Mutations in a minibinder designed against gamma-glutamylcyclotransferase

The target is a gamma-glutamylcyclotransferase from Comamonadaceae.

Target sequence: MPEGLQRYVFVYGTLRRSGRNDINRLEPTPQFIGMGAVRGRLYHIDWYPGLTLGSDEAVDVVGEVYAIEPALEALLDGYEGIESGLDSEYFKRDLEIDVDGRAYPCLVYEANPAFVRGKTLIGHGDWILFSSGANSIS

Starting binder sequence: MSPLEEQAEFPRYLAILKAYVAKLDKGELTEDDVKEIEKLIEVTENSGIALIMKMAVLFKRLLKKYREIKAAQ

In silico complex, binder last:
């Protein structure tokens, strides 16, 4: 990979602004690029969601694109269970996502279909809208 | 614990998880280990911090795998 290549992430769940693990509270601090969408299905897994890609029953899943440093990507990989040694709950995908007419090569954490079986589909595709009516109590 | 302190703690929990997963894969996970993992689940789940609460999810999956292996024996 050439030095200086910028990494971008598309976040659609708890990492979104106002989410339970809002990415803007993490370090190294990301840079907000803008809003985007991915065609797919958004599932209510538990206190967190999962996105699966593809055209079947697809909606515009709403998300946010951020420029991130390698150390933050490593933290996100850990949060998403990539390095756990257990069966993967999520897969790392690379997708081009449009933000204000410009395409960004984004990391996306796609849920493993096995982990969304039987989970409720969030038909409008927006985790923050879905979850905003219920404040988390720990 | 502040958000920065919580972020600094996350790698420690992840390292602990990986160590127990390695023990499980070698068939060396003990009932004393299970008790410790149960304490870790309680602590991380009740943290109220999503970054740390996700560790509880992973620890629970580890124990589920352990119980499946034991049930197959």
């Amino acid at each position: 990979m050439p030095e200086g290549l910028q990494r971008y992430v598309f976040v659609y769940g708890t990492l979104r602004r106002s989410g339970r693990n809002d990415i803007n509270r993490l370090e190294p601090t990301p840079q907000f690029i803008g809003m985007g969408a991915v065609r797919g299905r958004l599932y209510h897994i538990d206190w967190y969601p999962g996105l699966t890609l593809g055209s079947d029953e697809a909606v515009d899943v709403v998300g946010e694109v951020y420029a991130i440093e390698p150390a933050l990507e490593a933290l996100l990989d850990g949060y998403e269970g990539i390095e756990s040694g257990l069966d993967s709950e999520y897969f790392k995908r690379d997708l081009e996502i449009d933000v204000d007419g410009r395409a960004y090569p984004c990391l996306v954490y796609e849920a493993n279909p096995a982990f969304v079986r039987g989970k409720t589909l969030i038909g409008h595709g927006d985790w923050i809208l879905f979850s905003s009516g219920a404040n988390s109590i720990s | 614990m502040s958000p920065l302190e919580e972020q600094a703690e996350f790698p420690r929990y992840l390292a602990i998880l990986k160590a127990y997963v390695a023990k499980l894969d070698k068939g060396e996970l003990t009932e004393d280990d299970v008790k410790e993992i149960e304490k870790l689940i309680e602590v991380t789940e009740n943290s109220g911090i999503a970054l740390i609460m996700k560790m509880a999810v992973l620890f629970k999956r580890l124990l589920k795998k352990y119980r499946e292996i034991k049930a197959a024996q």

All structures and binding changes described here are computed predictions, not experimental observations.

Trial 1. Leu17Val/Leu51Phe seems to hurt predicted binding relative to the starting design, which remains the incumbent. In binder helix 1, Leu17 rests against Ser84 in a target loop, and the shorter valine hardly reaches it. In helix 3, Phe51 keeps the leucine's contacts with target Leu75 and Tyr79 and extends to Asn21 and Leu26. Binder Lys18 gains contact with target Ser84, but binder Lys54 loses its hydrogen bond to the backbone of target Tyr79. The larger ring may disturb its neighbor, although the shortened residue 17 could equally be responsible.

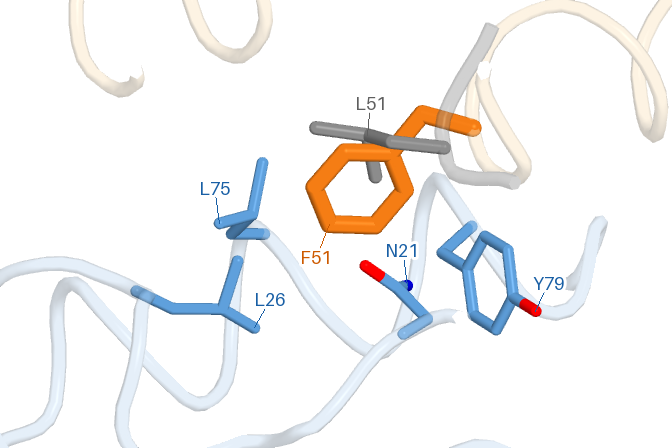
Leu51Phe with target Asn21, Leu26, Leu75 and Tyr79; in close-ups the old side chain is gray, the new one orange and the target's residues blue. Throughout, dashed lines are the polar contacts of just the one model drawn; the description keeps to bonds found in a majority of the models.

Trial 2. When it comes to Lys18Arg/Arg61Asp, predicted binding gets much worse. Lys18, in binder helix 1, forms a salt bridge with target Glu83, whereas the arginine finds no lasting partner. Arg61, in helix 3, lies against target Leu86 and Phe115 and donates a hydrogen bond to the backbone of Asp87. Aspartate retains only Phe115 and places a negative charge near target Glu89. Binder Glu68 also comes close to target Asp87, and a new hydrogen bond from binder Lys65 to the target Gly85 backbone does not compensate. Repulsion from this acidic loop is a plausible cause, but the two mutations are not separated.

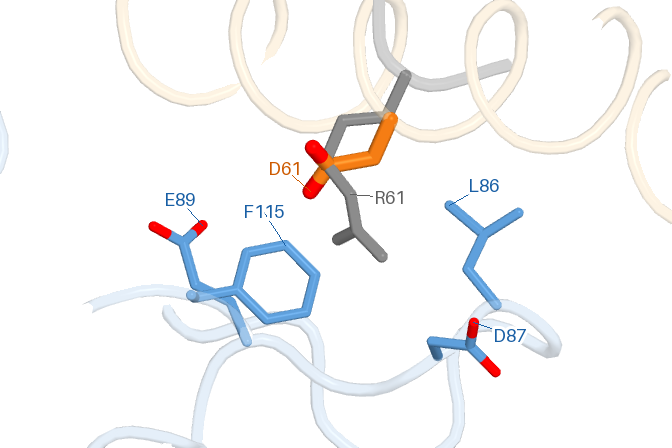
Arg61Asp with target Leu86, Asp87, Glu89 and Phe115.

Trial 3. Bearing the Lys18Glu substitution, the binder is predicted to bind the target much less strongly. The salt bridge to target Glu83 disappears, and the glutamate makes no persistent contact in its place. Binder Lys65 again reaches the backbone of target Gly85 without rescuing the design. Because this mutation is made alone, it suggests that a negative charge at position 18 is poorly suited to the acidic loop opposite.

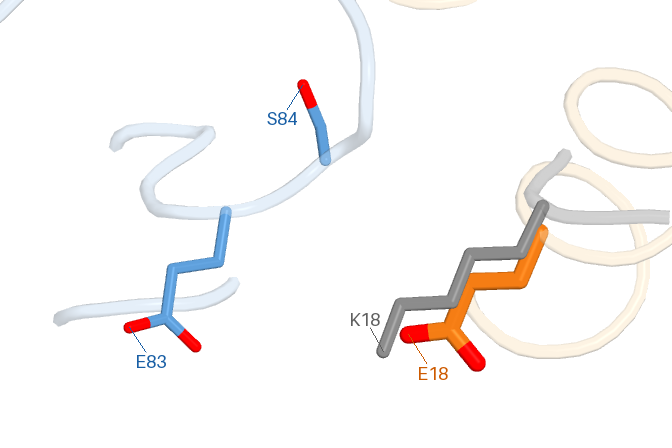
Lys18Glu with target Glu83 and Ser84.

Trial 4. In this model, Leu4Lys/Leu58Phe appears to leave the binder better at binding the target, and the variant becomes the incumbent. Near the start of binder helix 1, Leu4 only grazes Glu27 in a target loop, while lysine lies along it and forms a salt bridge. In helix 3, both Leu58 and its replacement sit against target Gly81. Glycine has no side chain, so a flat ring may cover the exposed backbone more fully. The charge pair is the clearer change in contacts, but either mutation could supply the gain.

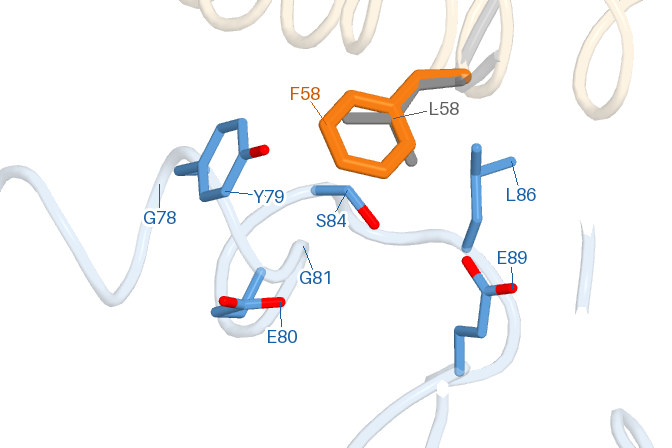
Leu58Phe with target Gly81 and nearby residues, including Tyr79, Glu80, Ser84 and Leu86.

Trial 5. Lys23Arg seems not to matter for predicted binding, and the incumbent is retained. Neither side chain at this position in binder helix 1 engages the target consistently. An exchange that preserves charge away from the interface would be expected to have little effect.

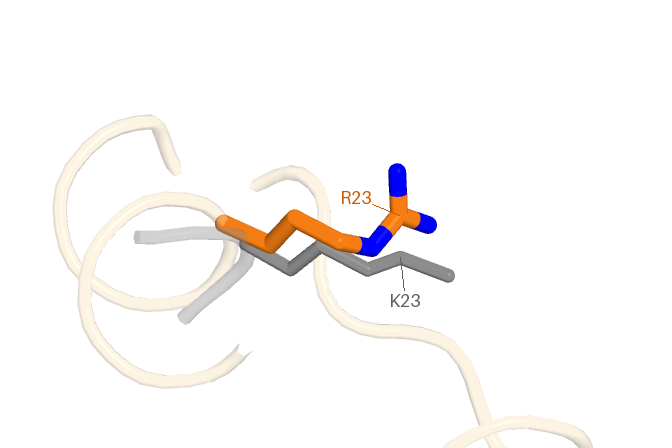
Lys23Arg, with no target residue close enough to be drawn.

Trial 6. With Phe10Tyr/Leu62Phe, computed binding to the target gets much worse. Phe10, in binder helix 1, covers a helical patch of the target formed by Leu75, Gly78 and Tyr79. Tyrosine keeps these contacts and adds hydrogen bonds to the backbone of Gly78 and Tyr79. In helix 3, Phe62 settles against target Leu86, which the leucine scarcely reaches, and binder Pro3 also meets target Arg25. These added contacts do not explain the loss. The cost of burying a hydroxyl or of accommodating a larger residue 62 may outweigh them.

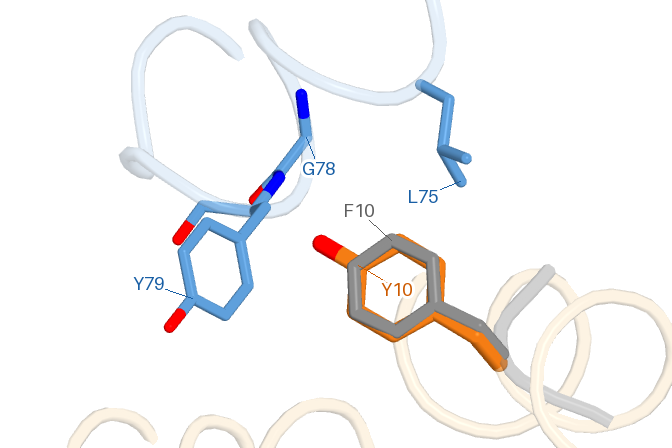
Phe10Tyr with target Leu75, Gly78 and Tyr79.

Trial 7. Carrying Lys54Arg, the binder has essentially unchanged predicted affinity, and the mutation is not kept. Lys54, in binder helix 3, lies among target Trp47, Tyr48 and Tyr79, hydrogen-bonds to the Tyr79 backbone and pairs with Glu80. Arginine preserves the Trp47 and Tyr79 interactions, forms a hydrogen bond with Tyr48 and switches its salt bridge to Glu89. Binder Arg61 meanwhile loses the salt bridge to target Glu89 that it has in the incumbent and gains contact with Leu86. The site appears to accept either long, positive side chain, with partners exchanged for no net benefit.

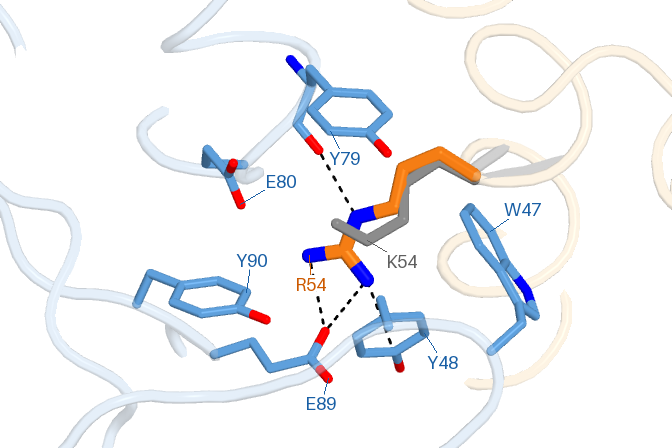
Lys54Arg with target Trp47, Tyr48, Tyr79, Glu80, Glu89 and Tyr90.

Trial 8. In the model, Phe10Trp/Ala50Asn appears to leave the binder far worse at binding. Trp10 meets the same target residues as the phenylalanine: Leu75, Gly78 and Tyr79. Ala50, in binder helix 3, fits against the target loop residues Arg20, Asn21 and Trp47. Asparagine gives up Trp47 and hydrogen-bonds to the Arg20 backbone, while the binder backbone at positions 50 and 51 bonds to target Asn21. Both replacements are larger than the originals, so crowding at either site could offset the new polar interactions.

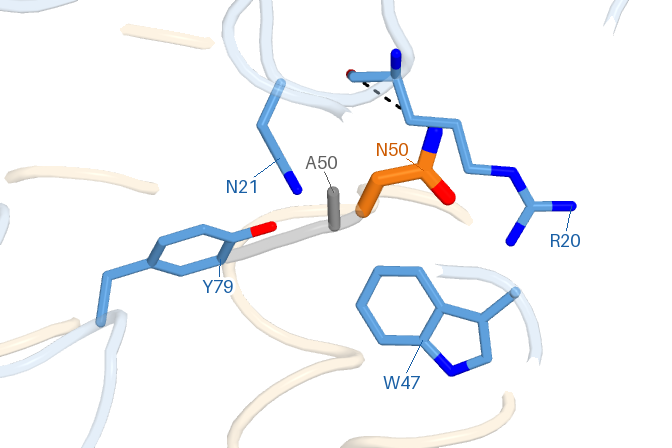
Ala50Asn with target Arg20, Asn21, Trp47 and Tyr79.

Trial 9. Gln7Ser/Arg61Phe seems to hurt predicted binding severely. In the incumbent, Gln7 of binder helix 1 touches target Glu27 and Leu75 and hydrogen-bonds to the Glu27 backbone. Binder Arg61 engages the target Asp87 backbone, Glu89 and Phe115. The variant cannot be placed reliably on the target, so its contacts are unknown. Serine is probably too short to stand in for glutamine, and phenylalanine offers neither the charge nor the hydrogen-bond donors of arginine, so two separate anchors may be lost together.

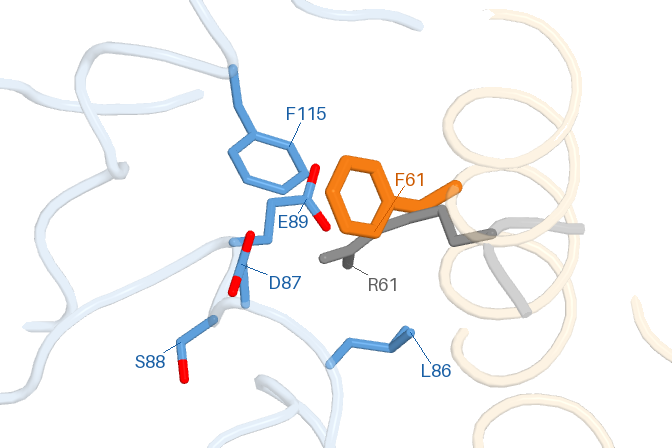
Arg61Phe with target Leu86, Asp87, Ser88, Glu89 and Phe115.

Trial 10. As for Val57Phe/Leu62Ile, both in binder helix 3, predicted binding falls sharply. Val57 touches target Tyr48, and the phenylalanine reaches Trp47 as well. Ile62, like the leucine before it, only brushes target Leu86. Elsewhere, binder Leu17 loses target Ser84, and binder Arg61 gives up its Glu89 salt bridge while gaining contact with Leu86. These shifts suggest that the bulky ring alters how the binder sits, although isoleucine, which is less favorable in helices than leucine, may contribute.

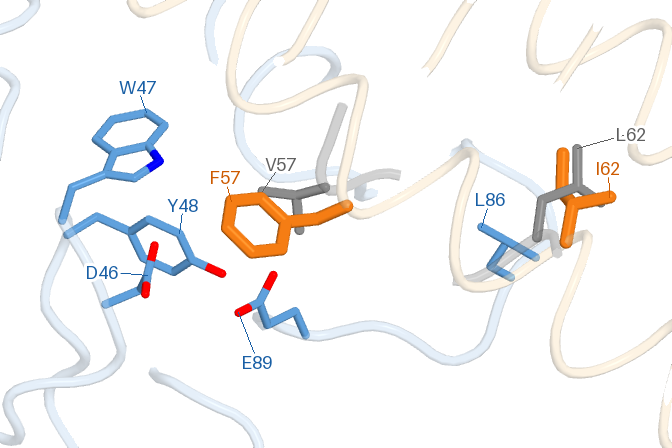
Val57Phe/Leu62Ile with target Asp46, Trp47, Tyr48, Leu86 and Glu89.

Trial 11. Bearing Lys54Ile/Arg61Leu, the binder is expected to bind much less strongly. The mutations remove the positive charges in binder helix 3 that pair with target Glu80 and Glu89, along with the groups that hydrogen-bond to the target backbone at Tyr79 and Asp87. No trustworthy arrangement of the complex emerges, so new contacts cannot be described. Hydrocarbon side chains alone seem inadequate for this mixed aromatic and acidic surface, though the share of each position is unresolved.

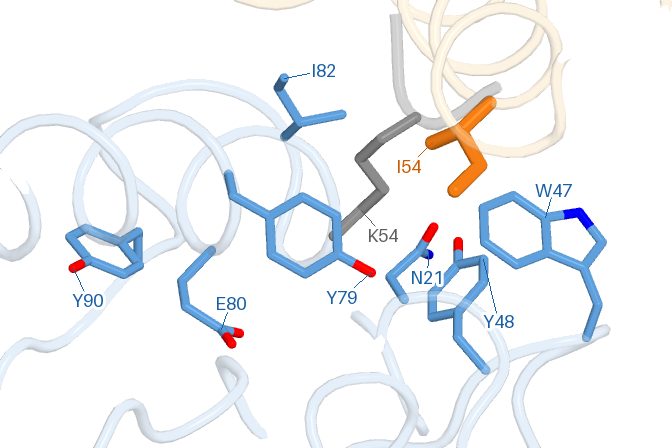
Lys54Ile with surrounding target residues, including Trp47, Tyr48, Tyr79 and Glu80.

Trial 12. In this model, Leu17Tyr/Leu51Gly appears to make the binder much poorer at binding. Tyr17 contacts target Ser84 just as the leucine does. Leu51 rests against target Asn21 and Tyr79 in the incumbent, but glycine is left almost out of reach of both, and binder Lys54 also loses its packing against Tyr79. Removing the side chain probably leaves a gap and may loosen helix 3. Together with trial 1, this is consistent with a medium-sized hydrophobic residue at position 51, although both trials also change residue 17.

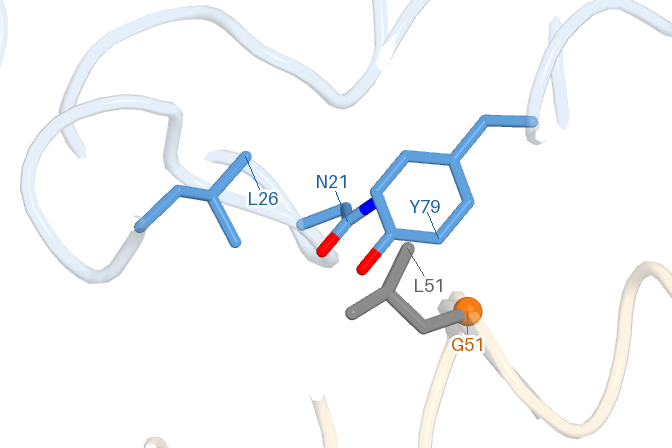
Leu51Gly with target Asn21, Leu26 and Tyr79.

Trial 13. Phe10Ile/Lys54Asn seems to do great harm to predicted binding. Ile10 retains target Leu75 but no longer covers Gly78 or Tyr79. Asn54 keeps target Trp47, Tyr79 and the backbone hydrogen bond, yet loses Tyr48 and the Glu80 salt bridge. Nearby, binder Ala50 and Met53 lose target Asn21 and Arg20, respectively, while binder Leu17 gains target Leu86 and the backbone of binder Leu51 bonds to target Asn21. Reduced coverage of the target helix and the missing charge are both plausible causes.

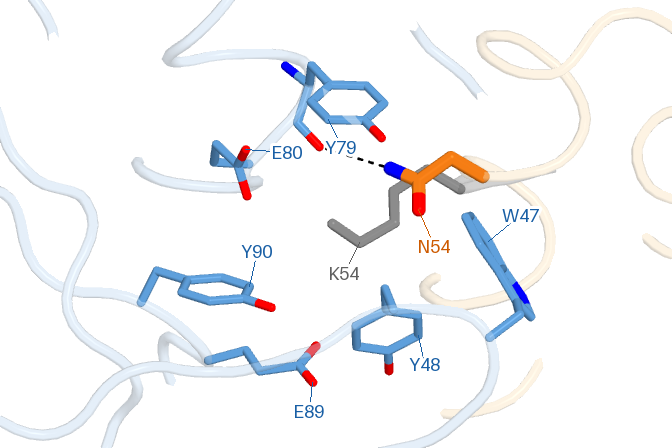
Lys54Asn with target Trp47, Tyr48, Tyr79, Glu80, Glu89 and Tyr90.

Trial 14. When it comes to Ile52Phe/Met55Ala, predicted binding gets better, and both mutations pass into a new incumbent. Neither position, both in binder helix 3, has a stable contact with the target before or after the change. In helix 1, binder Leu14 now meets target Gly78, while binder Leu17 leaves Ser84. Direct contacts of the mutated residues do not explain the gain. One larger and one smaller side chain may repack the binder and adjust how its helices face the target.

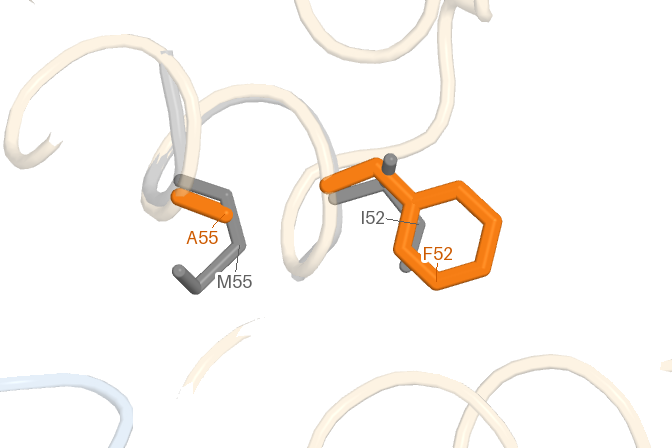
Ile52Phe/Met55Ala, with no target residue close enough to be drawn.

Trial 15. With the Ala50Gln/Phe58Glu substitutions, the binder is predicted to bind far less strongly. Gln50 hydrogen-bonds to target Arg20 but loses the alanine's contacts with Asn21 and Trp47. Glu58 leaves target Gly81, forms a hydrogen bond with Ser84 and brings its charge close to Glu89. New contacts of binder Gln7 with target Leu26 and binder Lys18 with target Ser84 do not make up the difference. Both features echo earlier trials, a larger polar residue at position 50 and an acid facing the acidic loop, and either could be at fault.

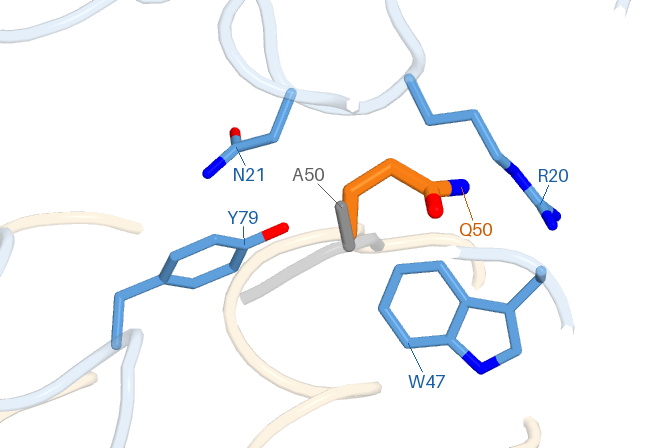
Ala50Gln with target Arg20, Asn21, Trp47 and Tyr79.

Trial 16. In the model, Val57Phe alone appears to leave the binder much worse at binding. In this incumbent, the valine only skims target Trp47, Tyr48 and Glu89. Phenylalanine presses against Tyr48, while binder Lys54, one helical turn away, loses its contact with that residue, its hydrogen bond to the target Tyr79 backbone and its Glu80 salt bridge. The ring seems to gain its contact at the expense of a more valuable neighbor. It may therefore also account for the result of trial 10, although the incumbent differs.

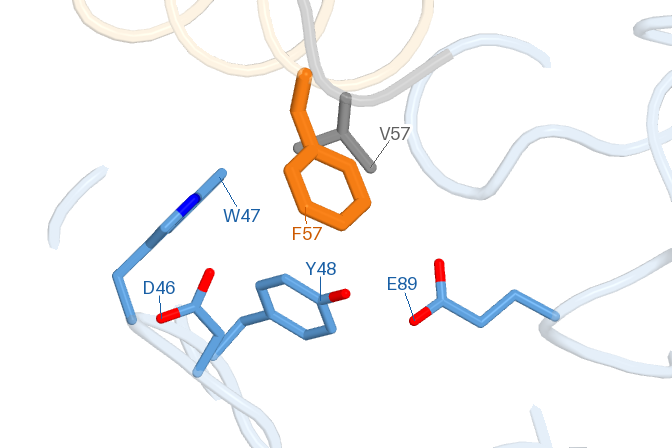
Val57Phe with target Asp46, Trp47, Tyr48 and Glu89.

Trial 17. Lys18Arg seems to make no real difference to predicted binding and is not adopted. Binder Lys18 now only lightly contacts target Glu83 and Ser84, and arginine adds a hydrogen bond to the Glu83 backbone without evident benefit. Either positive residue appears acceptable here, in contrast to the glutamate of trial 3. This points toward Arg61Asp as the main liability in trial 2, with the caveat that the background has since changed.

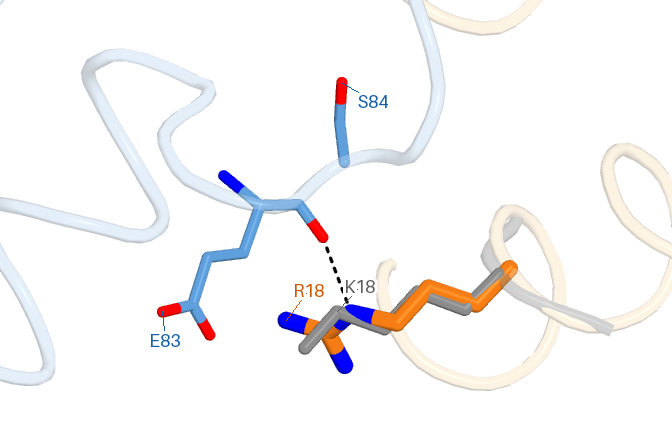
Lys18Arg with target Glu83 and Ser84.

Trial 18. With Pro11Tyr, predicted binding to the target improves, and the variant becomes the incumbent. Pro11, in binder helix 1, has no sustained contact with the target. Tyrosine lies against Leu75 in the target helix and hydrogen-bonds to its backbone, and binder Pro3 gains contact with target Glu27. The ring appears to extend the patch already covered by binder Phe10. Removing a proline, which lacks the amide hydrogen needed for helical hydrogen bonding, may also steady the helix.

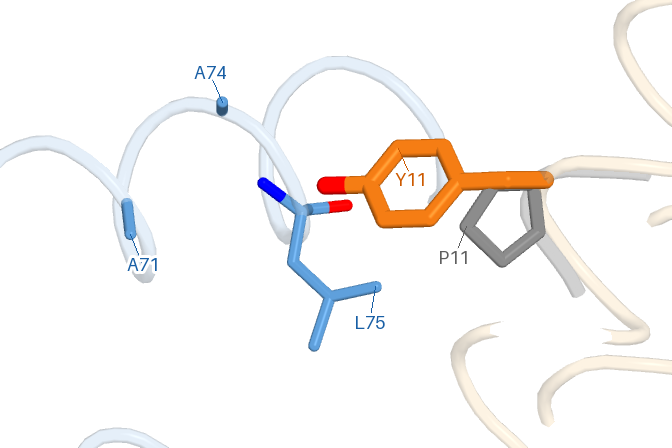
Pro11Tyr with target Ala71, Ala74 and Leu75.

The best design overall is the product of trial 18 and carries Leu4Lys/Pro11Tyr/Ile52Phe/Met55Ala/Leu58Phe. It is predicted to bind far better than the starting design, and its interface is modelled with confidence.

Final binder sequence: MSPKEEQAEFYRYLAILKAYVAKLDKGELTEDDVKEIEKLIEVTENSGIALFMKAAVFFKRLLKKYREIKAAQ

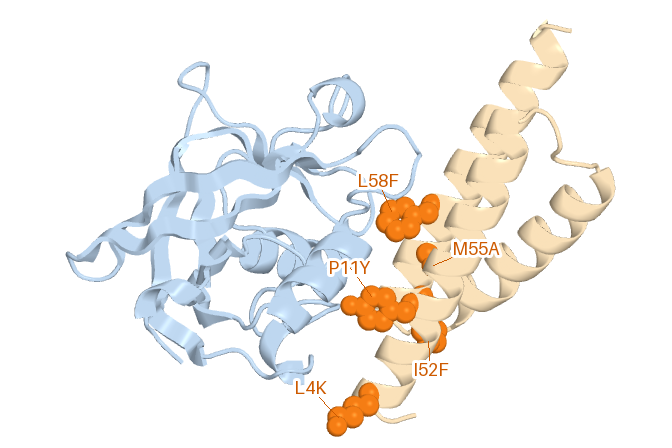
The whole final complex, with the target in pale blue, the binder in pale orange and the side chains that differ from the start as orange spheres.

The predictions favor a binder that covers the target helix at Leu75, Gly78 and Tyr79 with aromatic and hydrophobic side chains, supplied by Phe10, Tyr11, Leu14 and Leu51. Binder Gln7 adds a hydrogen bond to the target Glu27 backbone, and Val21 rests against target Gly85 and Leu86. In helix 3, the favored arrangement is a small Ala50 beside target Arg20 and Asn21, Met53 against Arg20 and Trp47, a compact Val57 beside Tyr48, and Phe58 over Gly81. Long, positive side chains appear to suit positions 54 and 61. Lysine or arginine serves at 54, among target Trp47, Tyr48, Tyr79 and nearby glutamates, while Arg61 meets target Leu86, Phe115 and the Asp87 backbone. Binder Lys4, Phe52 and Ala55 arrive in favorable pairs, but none is a prominent contact in the final complex.

The predictions most clearly disfavor glutamate at binder position 18 and phenylalanine at 57, each tested alone. Paired mutations also argue, less directly, against acids at 58 or 61, loss of the charge at 54 or 61, larger polar residues at 50, and replacement of Phe10 or Leu51. Extra contacts are not sufficient in themselves, and the predictions favor additions that leave the interactions of binder Phe10 and Lys54 intact.